The target is a DUF551 domain-containing protein from Haemophilus.

Target sequence: MSENNGWIKYDSCPPSEDGFFIAYCPEYDIPVNVAFYCADLCGFTEFTDDEVTHWQPLPQPPEE

Starting nanobody, numbered sequentially along the chain: QVQLQESGGGLVQPGGSLRLSCAASGTSVSLYDHGWYRQAPGKERELVASIASNGLIKYAESVEGRFTISRDNVKNTLYLQMNSLKPEDTAMYYCRDFFTNSWGQGTQVTVSS

The predicted pose of the binder on its target:
């Protein structure tokens, strides 16, 4: 469970609802991106599907 | 506060064209992702087109090739050019700021003989 550091394979298990997630886009110089997934498009608004290999939920906010 | 105000709707014949505008304040059409949605009577609201901050544009299959989303960063305004309109395009059209999940009040498009 701890291996892969929480990354979920995008092509086999994409997000199921609208929201912001962390998208892993390995061909970018900065490959870790917060981006919006739109379920109606079955895709992130900022990336084509072939650019994204993995995703994960946003972390919880820090505790005060 | 994000405010979005749509305009440009109206009555048009099939095959006609309309251009919708969405004037934005409290957000930036260039720095944040935005989209157009529509809702026909008795149906769920559906995405029509999106434009991401990086310029990537996506369309619903039903409008691809007929509709064009764009933006004017100076006027802070989002546009939807709708060509080859069909009766099934009849709906209330809304713009959305995805970052704040903010919506406009909508503009009606009616495609009828």
């Amino acid at each position: 469970m701890s291996e892969n550091n929480g990354w979920i394979k995008y092509d086999s298990c994409p997000p199921s609802e609208d929201g912001f997630f962390i998208a892993y886009c390995p061909e970018y110089d900065i490959p870790v991106n917060v981006a919006f997934y739109c379920a109606d498009l079955c895709g992130f608004t900022e990336f084509t599907d072939d650019e994204v290999t993995h995703w994960q939920p946003l972390p919880q906010p820090p505790e005060e | 506060q994000v405010q979005l105000q749509e305009s440009g709707g109206g009555l048009v014949q099939p095959g006609g064209s309309l251009r919708l505008s969405c004037a934005a304040s409290g957000t930036s059409v260039s720095l944040y992702d935005h989209g157009w949605y529509r809702q026909a009577p008795g149906k769920e609201r559906e995405l029509v087109a999106s434009i991401a901050s990086n310029g990537l544009i996506k369309y619903a299959e039903s409008v691809e090739g007929r509709f064009t989303i764009s933006r004017d960063n100076v006027k802070n305004t989002l546009y939807l050019q709708m060509n080859s309109l069909k009766p099934e395009d009849t709906a209330m059209y809304y713009c959305r700021d995805f970052f704040t999940n903010s919506w406009g009040q909508g503009t009606q498009v009616t495609v009828s003989s």

The structures and binding effects here are model predictions, so experiments could show something different.

## Round 1: Tyr59Asp

In complex with the target, the Tyr59Asp variant was predicted to have about the same affinity as the parent sequence. Tyr59, in the binder's CDR2, had only grazed the target's Leu41, and aspartate made no lasting contact, so there was probably little to lose. The substitution was not kept.

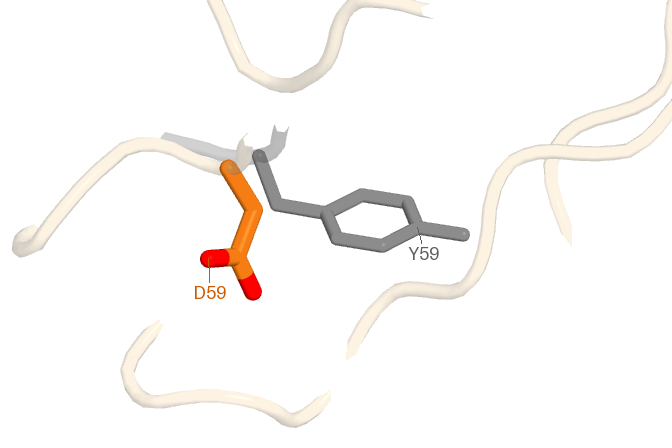
Tyr59Asp has no target residue near enough to draw; in the close-ups, old side chains are gray, new ones orange and target residues blue. The close-ups each come from a single predicted structure, whose polar contacts are dashed; some don't hold up in repeat predictions, and the text doesn't count them.

## Round 2: Asn54Tyr

With Asn54Tyr, predicted binding deteriorated, and the parent sequence stayed. Asn54 in CDR2 had rested against the target's Glu46 and hydrogen-bonded to its backbone. The variant could not be placed reliably on the target, but a bulky ring would plausibly struggle to reproduce a small amide's close approach.

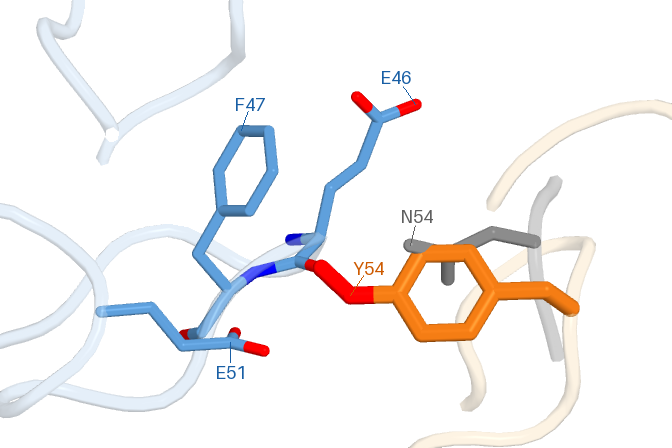
Asn54Tyr, shown with target residues Glu46, Phe47 and Glu51.

## Round 3: Lys58Gly

Lys58Gly made the nanobody bind worse in the model and was dropped. Lys58 in CDR2 had done two jobs, lying against the target's Leu41 and hydrogen-bonding to the backbone of Phe44 and Phe47. Glycine has no side chain for either, which may be why no dependable binding position emerged.

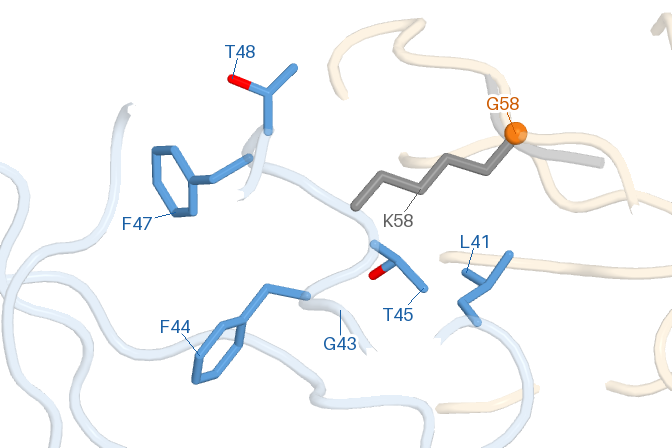
Lys58Gly, shown with target residues including Leu41, Phe44 and Phe47.

## Round 4: Leu56Pro

Next came Leu56Pro, which was predicted to hurt binding and was discarded. Leu56 in CDR2 had nestled against the target's Glu46, Phe47 and Thr48. The variant's placement was uncertain; proline's shorter reach or its constraint on the backbone could have been responsible.

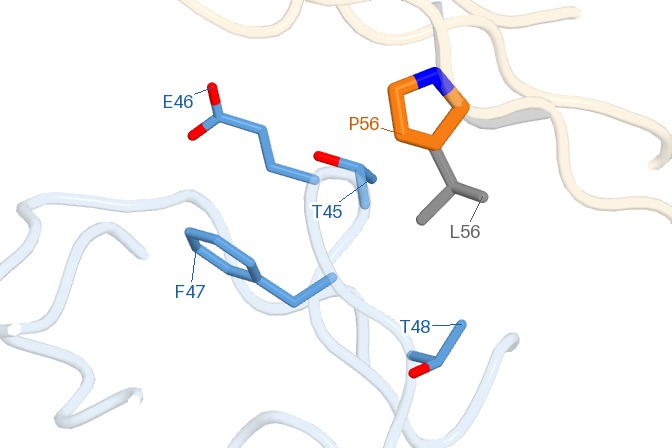
Leu56Pro, shown with target residues Thr45, Glu46, Phe47 and Thr48.

## Round 5: Phe98Val

For Phe98Val, the computed call was weaker binding than the parent sequence. Phe98 in CDR3 had leaned on the target's Phe36, and the valine variant gave no trustworthy complex. Valine is also hydrophobic, so the ring's size and flat face probably mattered. Phenylalanine stayed.

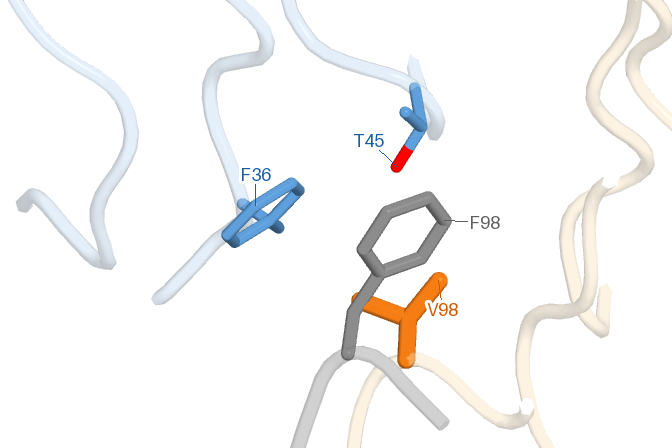
Phe98Val, shown with target residues Phe36 and Thr45.

## Round 6: Arg96Thr

Arg96Thr was an affinity-reducing change in the prediction and was set aside. Arg96 in CDR3 had formed a salt bridge with the target's Asp18. Threonine is short and uncharged, so it cannot make that pairing, and the model found no convincing way to dock the variant.

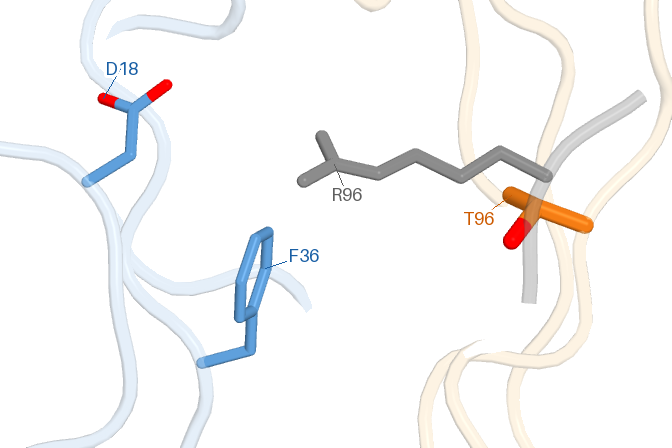
Arg96Thr, shown with target residues Asp18 and Phe36.

## Round 7: Arg96Asn

Relative to the parent sequence, modelled binding fell with Arg96Asn, and arginine was retained. Again the complex was too uncertain to read. Asparagine can donate hydrogen bonds, but the two substitutions together suggested that reaching the target's Asp18 takes length, positive charge or both.

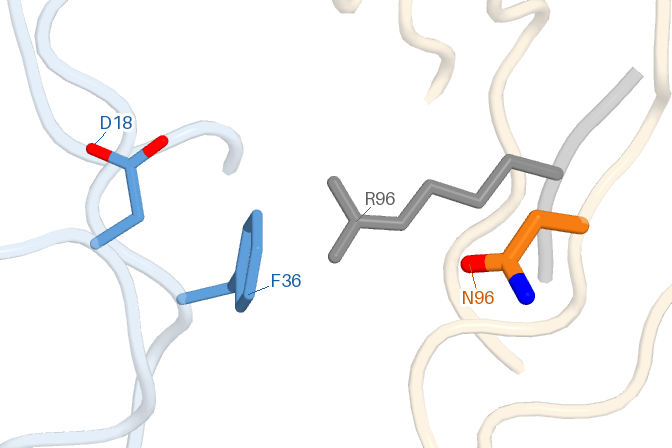
Arg96Asn, shown with target residues Asp18 and Phe36.

## Round 8: Asp33Pro

Asp33Pro made the nanobody a better predicted binder and entered the parent sequence. Asp33 in CDR1 had hydrogen-bonded to the target's Thr45, but its negative charge sat close to that of Glu46. Proline gave up the hydrogen bond and settled against Phe36 and Thr45. The gain plausibly came from replacing a repelled charge with a compact, nonpolar ring that fitted this spot.

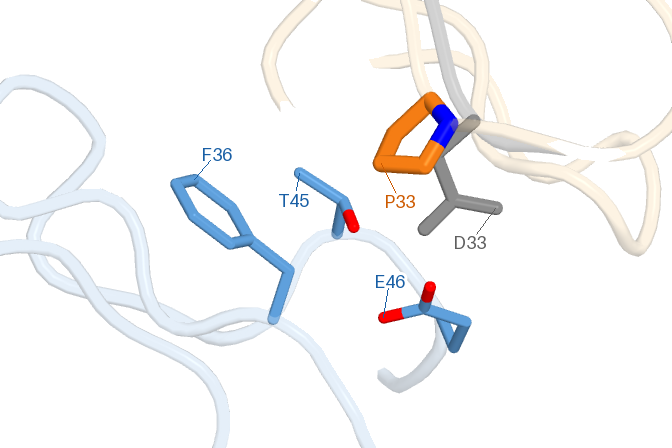
Asp33Pro, shown with target residues Phe36, Thr45 and Glu46.

## Round 9: Leu56Arg

Leu56Arg helped binding in the model and was carried forward alongside Pro33. In the parent sequence, Leu56 had touched the target's Glu46 and Phe47. Arginine kept the Glu46 contact, hydrogen-bonded to Tyr28 and formed a salt bridge with Glu51. A long, positive side chain appeared to suit this acidic stretch.

Elsewhere, the binder's Pro33 picked up the target's Phe20, while the binder's Leu47 no longer pressed against Asp40.

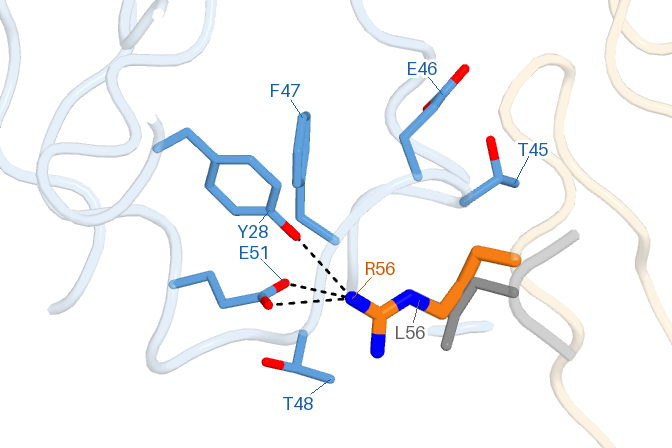
Leu56Arg, shown with target residues including Tyr28, Glu46, Phe47 and Glu51.

## Round 10: Lys58Gln

The prediction for Lys58Gln was weakened binding, so lysine stayed. Glutamine preserved the contact with the target's Leu41 and the hydrogen bond to the Phe44 backbone, but missed the one to Phe47. The binder's Arg56 gained contact with Phe47, evidently without compensating. Lysine's longer reach and charged tip may be what let it bridge both backbone sites.

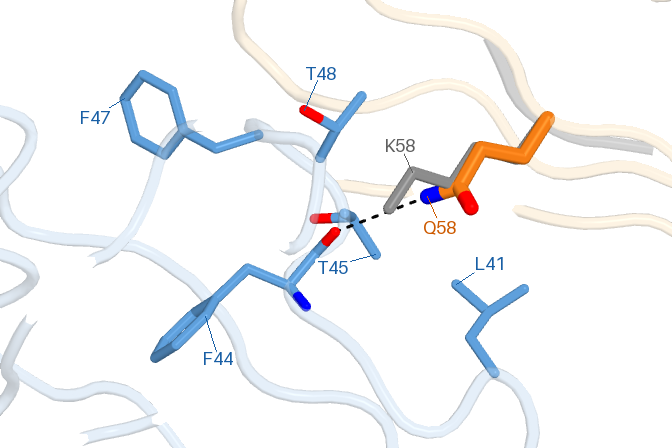
Lys58Gln, shown with target residues including Leu41, Phe44 and Phe47.

## Round 11: Ser50Thr

Ser50Thr was computed to enhance affinity and joined Pro33 and Arg56 in the parent sequence. Ser50 in CDR2 had only brushed the target's Leu41 and Thr45, whereas threonine sat firmly against both. Its extra methyl group probably filled a small gap.

The binder's Leu47 also regained its contact with the target's Asp40, while a salt bridge that the binder's Arg96 had made to Asp40 in the preceding parent disappeared.

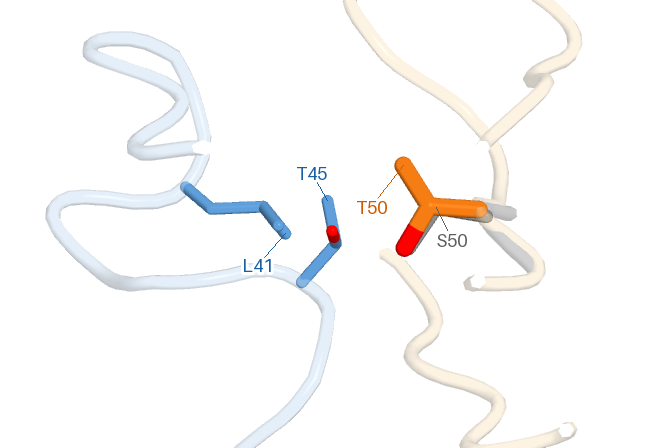
Ser50Thr, shown with target residues Leu41 and Thr45.

## Round 12: Ser53Pro

With Ser53Pro, predicted binding remained about the same, and serine stayed. In this parent, Ser53 of CDR2 had scarcely met the target's Glu46, and proline made closer contact. The binder's Arg56 also reached Thr45, and the salt bridge from Arg96 to Asp40 returned. These additions did not explain the flat result.

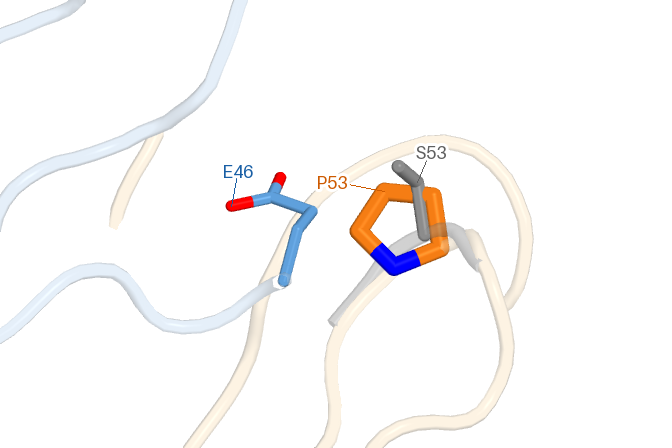
Ser53Pro, shown with target residue Glu46.

## Round 13: Pro33Leu

Pro33Leu made the nanobody bind far worse in the model and was rejected. Pro33 had been sitting against the target's Phe20 and Phe36; leucine kept Phe36 but exchanged Phe20 for Thr45.

Although the binder's Lys58 gained contact with Thr45, its framework Tyr37 lost both a hydrogen bond and close contact with Asp40, and its Thr50 came away from Leu41. The larger side chain may have shifted how the proteins met, so hydrophobicity alone seemed insufficient here.

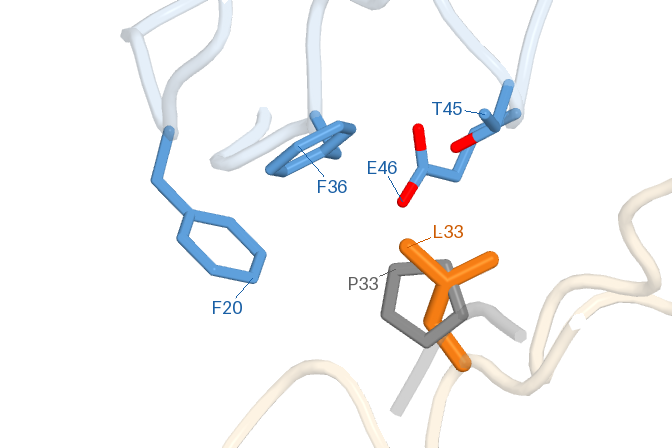
Pro33Leu, shown with target residues Phe20, Phe36, Thr45 and Glu46.

## Round 14: Phe98Asn

Then came Phe98Asn, which was expected to hurt binding badly and was not adopted. By now the binder's Phe98 lay against both Phe36 and Cys38 of the target. The variant had no reliable docked arrangement. A small polar amide is a poor match for that nonpolar patch and, like valine earlier, lacks the broad aromatic face.

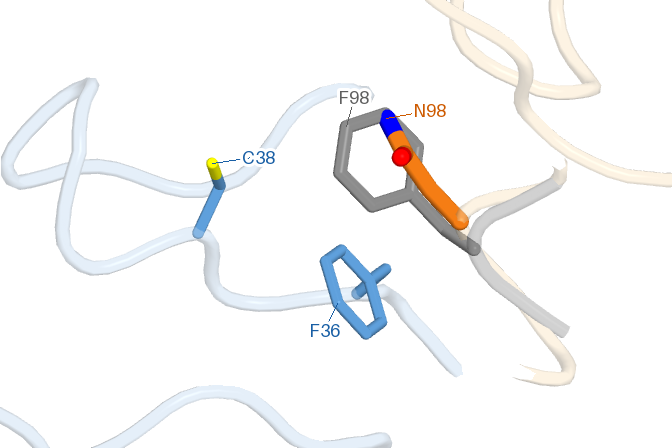
Phe98Asn, overlaid on the parent's pose, with target residues Phe36 and Cys38.

## Round 15: Lys58Gly

The computed call for Lys58Gly, this time in the updated parent sequence, was much weaker binding. Glycine held no stable target contact, giving up Leu41 and the backbone hydrogen bonds to Phe44 and Phe47. The binder's Thr50 also lost Leu41, although Arg56 gained Phe47. The substitutions accumulated since round 3 had apparently not made Lys58 dispensable, and it stayed.

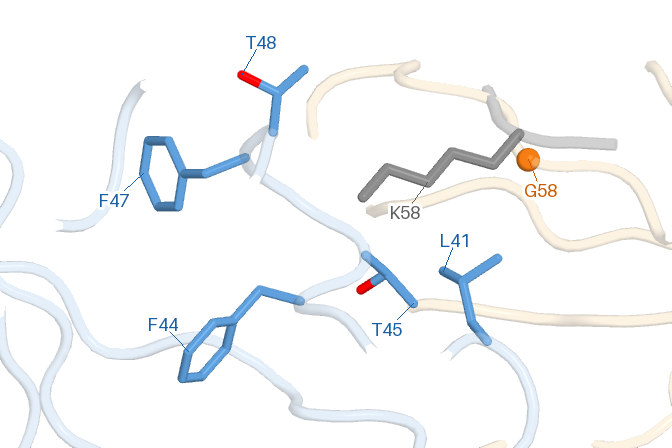
Lys58Gly, shown with target residues including Leu41, Phe44 and Phe47.

## Round 16: Phe99Met

Phe99Met was roughly affinity-neutral in the prediction and was not carried forward. Phe99 in CDR3 had rested on the target's Phe20, and methionine did the same, while the binder's Arg96 recovered its salt bridge to Asp40. A sizeable nonpolar side chain seemed sufficient here, even without a ring.

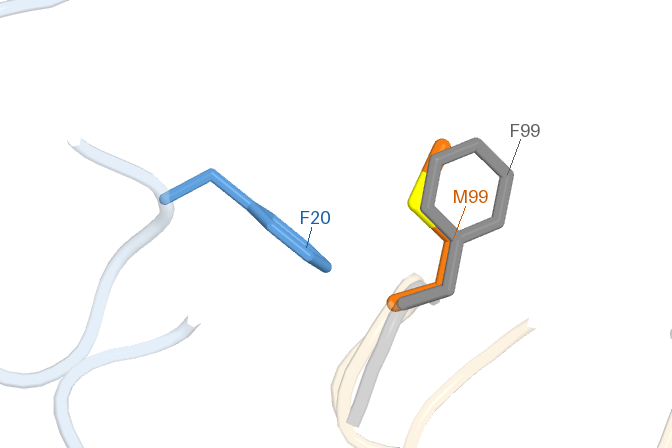
Phe99Met, shown with target residue Phe20.

## Round 17: Pro33Ser

With Pro33Ser, predicted binding deteriorated sharply, and proline remained. Serine touched the target's Thr45 and hydrogen-bonded to both Thr45 and Glu46, but gave up proline's contacts with Phe20 and Phe36. Since serine is uncharged, the result suggested that proline's value lay in its shape and nonpolar contacts, and perhaps its rigidity, beyond simply avoiding repulsion.

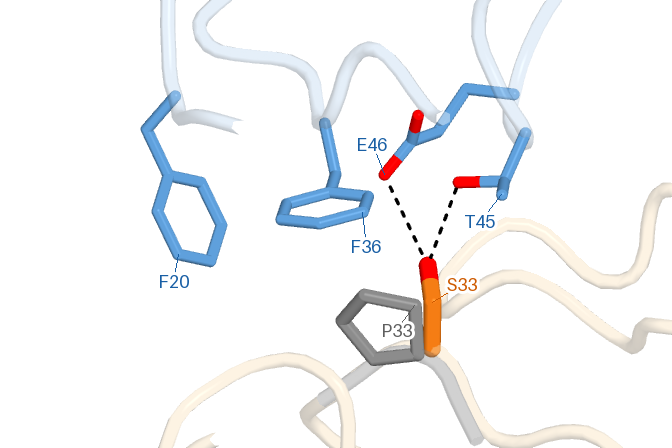
Pro33Ser, shown with target residues Phe20, Phe36, Thr45 and Glu46.

## What this target wants

The best design carried Asp33Pro+Ser50Thr+Leu56Arg. It was predicted to bind far better than the starting nanobody, with moderate confidence in the modelled interface.

Final sequence: QVQLQESGGGLVQPGGSLRLSCAASGTSVSLYPHGWYRQAPGKERELVATIASNGRIKYAESVEGRFTISRDNVKNTLYLQMNSLKPEDTAMYYCRDFFTNSWGQGTQVTVSS

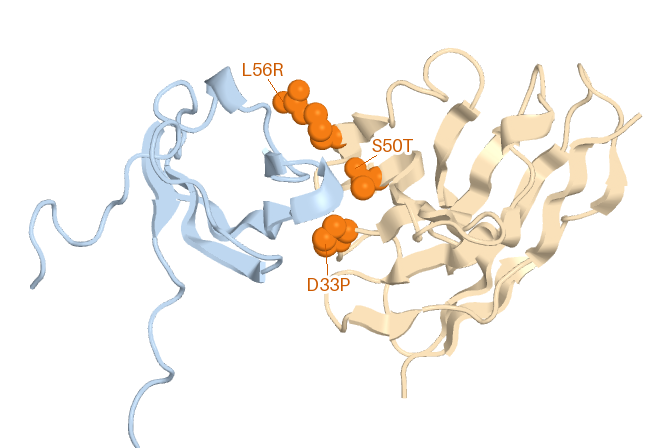
The final complex, with the target in pale blue, the binder in pale orange and the Asp33Pro+Ser50Thr+Leu56Arg side chains as orange spheres.

The predictions favored well-fitted nonpolar side chains over the target's Phe20, Phe36 and Cys38. On the binder, that meant proline at 33, phenylalanine at 98, and either phenylalanine or methionine at 99. They also favored long, positive side chains: Arg96 for the target's Asp18, Arg56 for Glu51, and Lys58 for the backbone of Phe44 and Phe47.

Smaller binder residues suited the close quarters, with Thr50 against the target's Leu41 and Thr45, and Asn54 at the Glu46 backbone. The binder's Tyr37, Leu47 and Ala52 also contributed contacts but were never varied, while positions 53 and 59 each tolerated the one substitution tried.

The predictions argued against aspartate, leucine or serine at binder position 33, a bulky ring at 54, proline at 56, smaller side chains at 98, and short or neutral replacements at 58 and 96. Extra contacts alone did not ensure better predicted binding, especially when they came at the expense of those with the target's aromatic patch.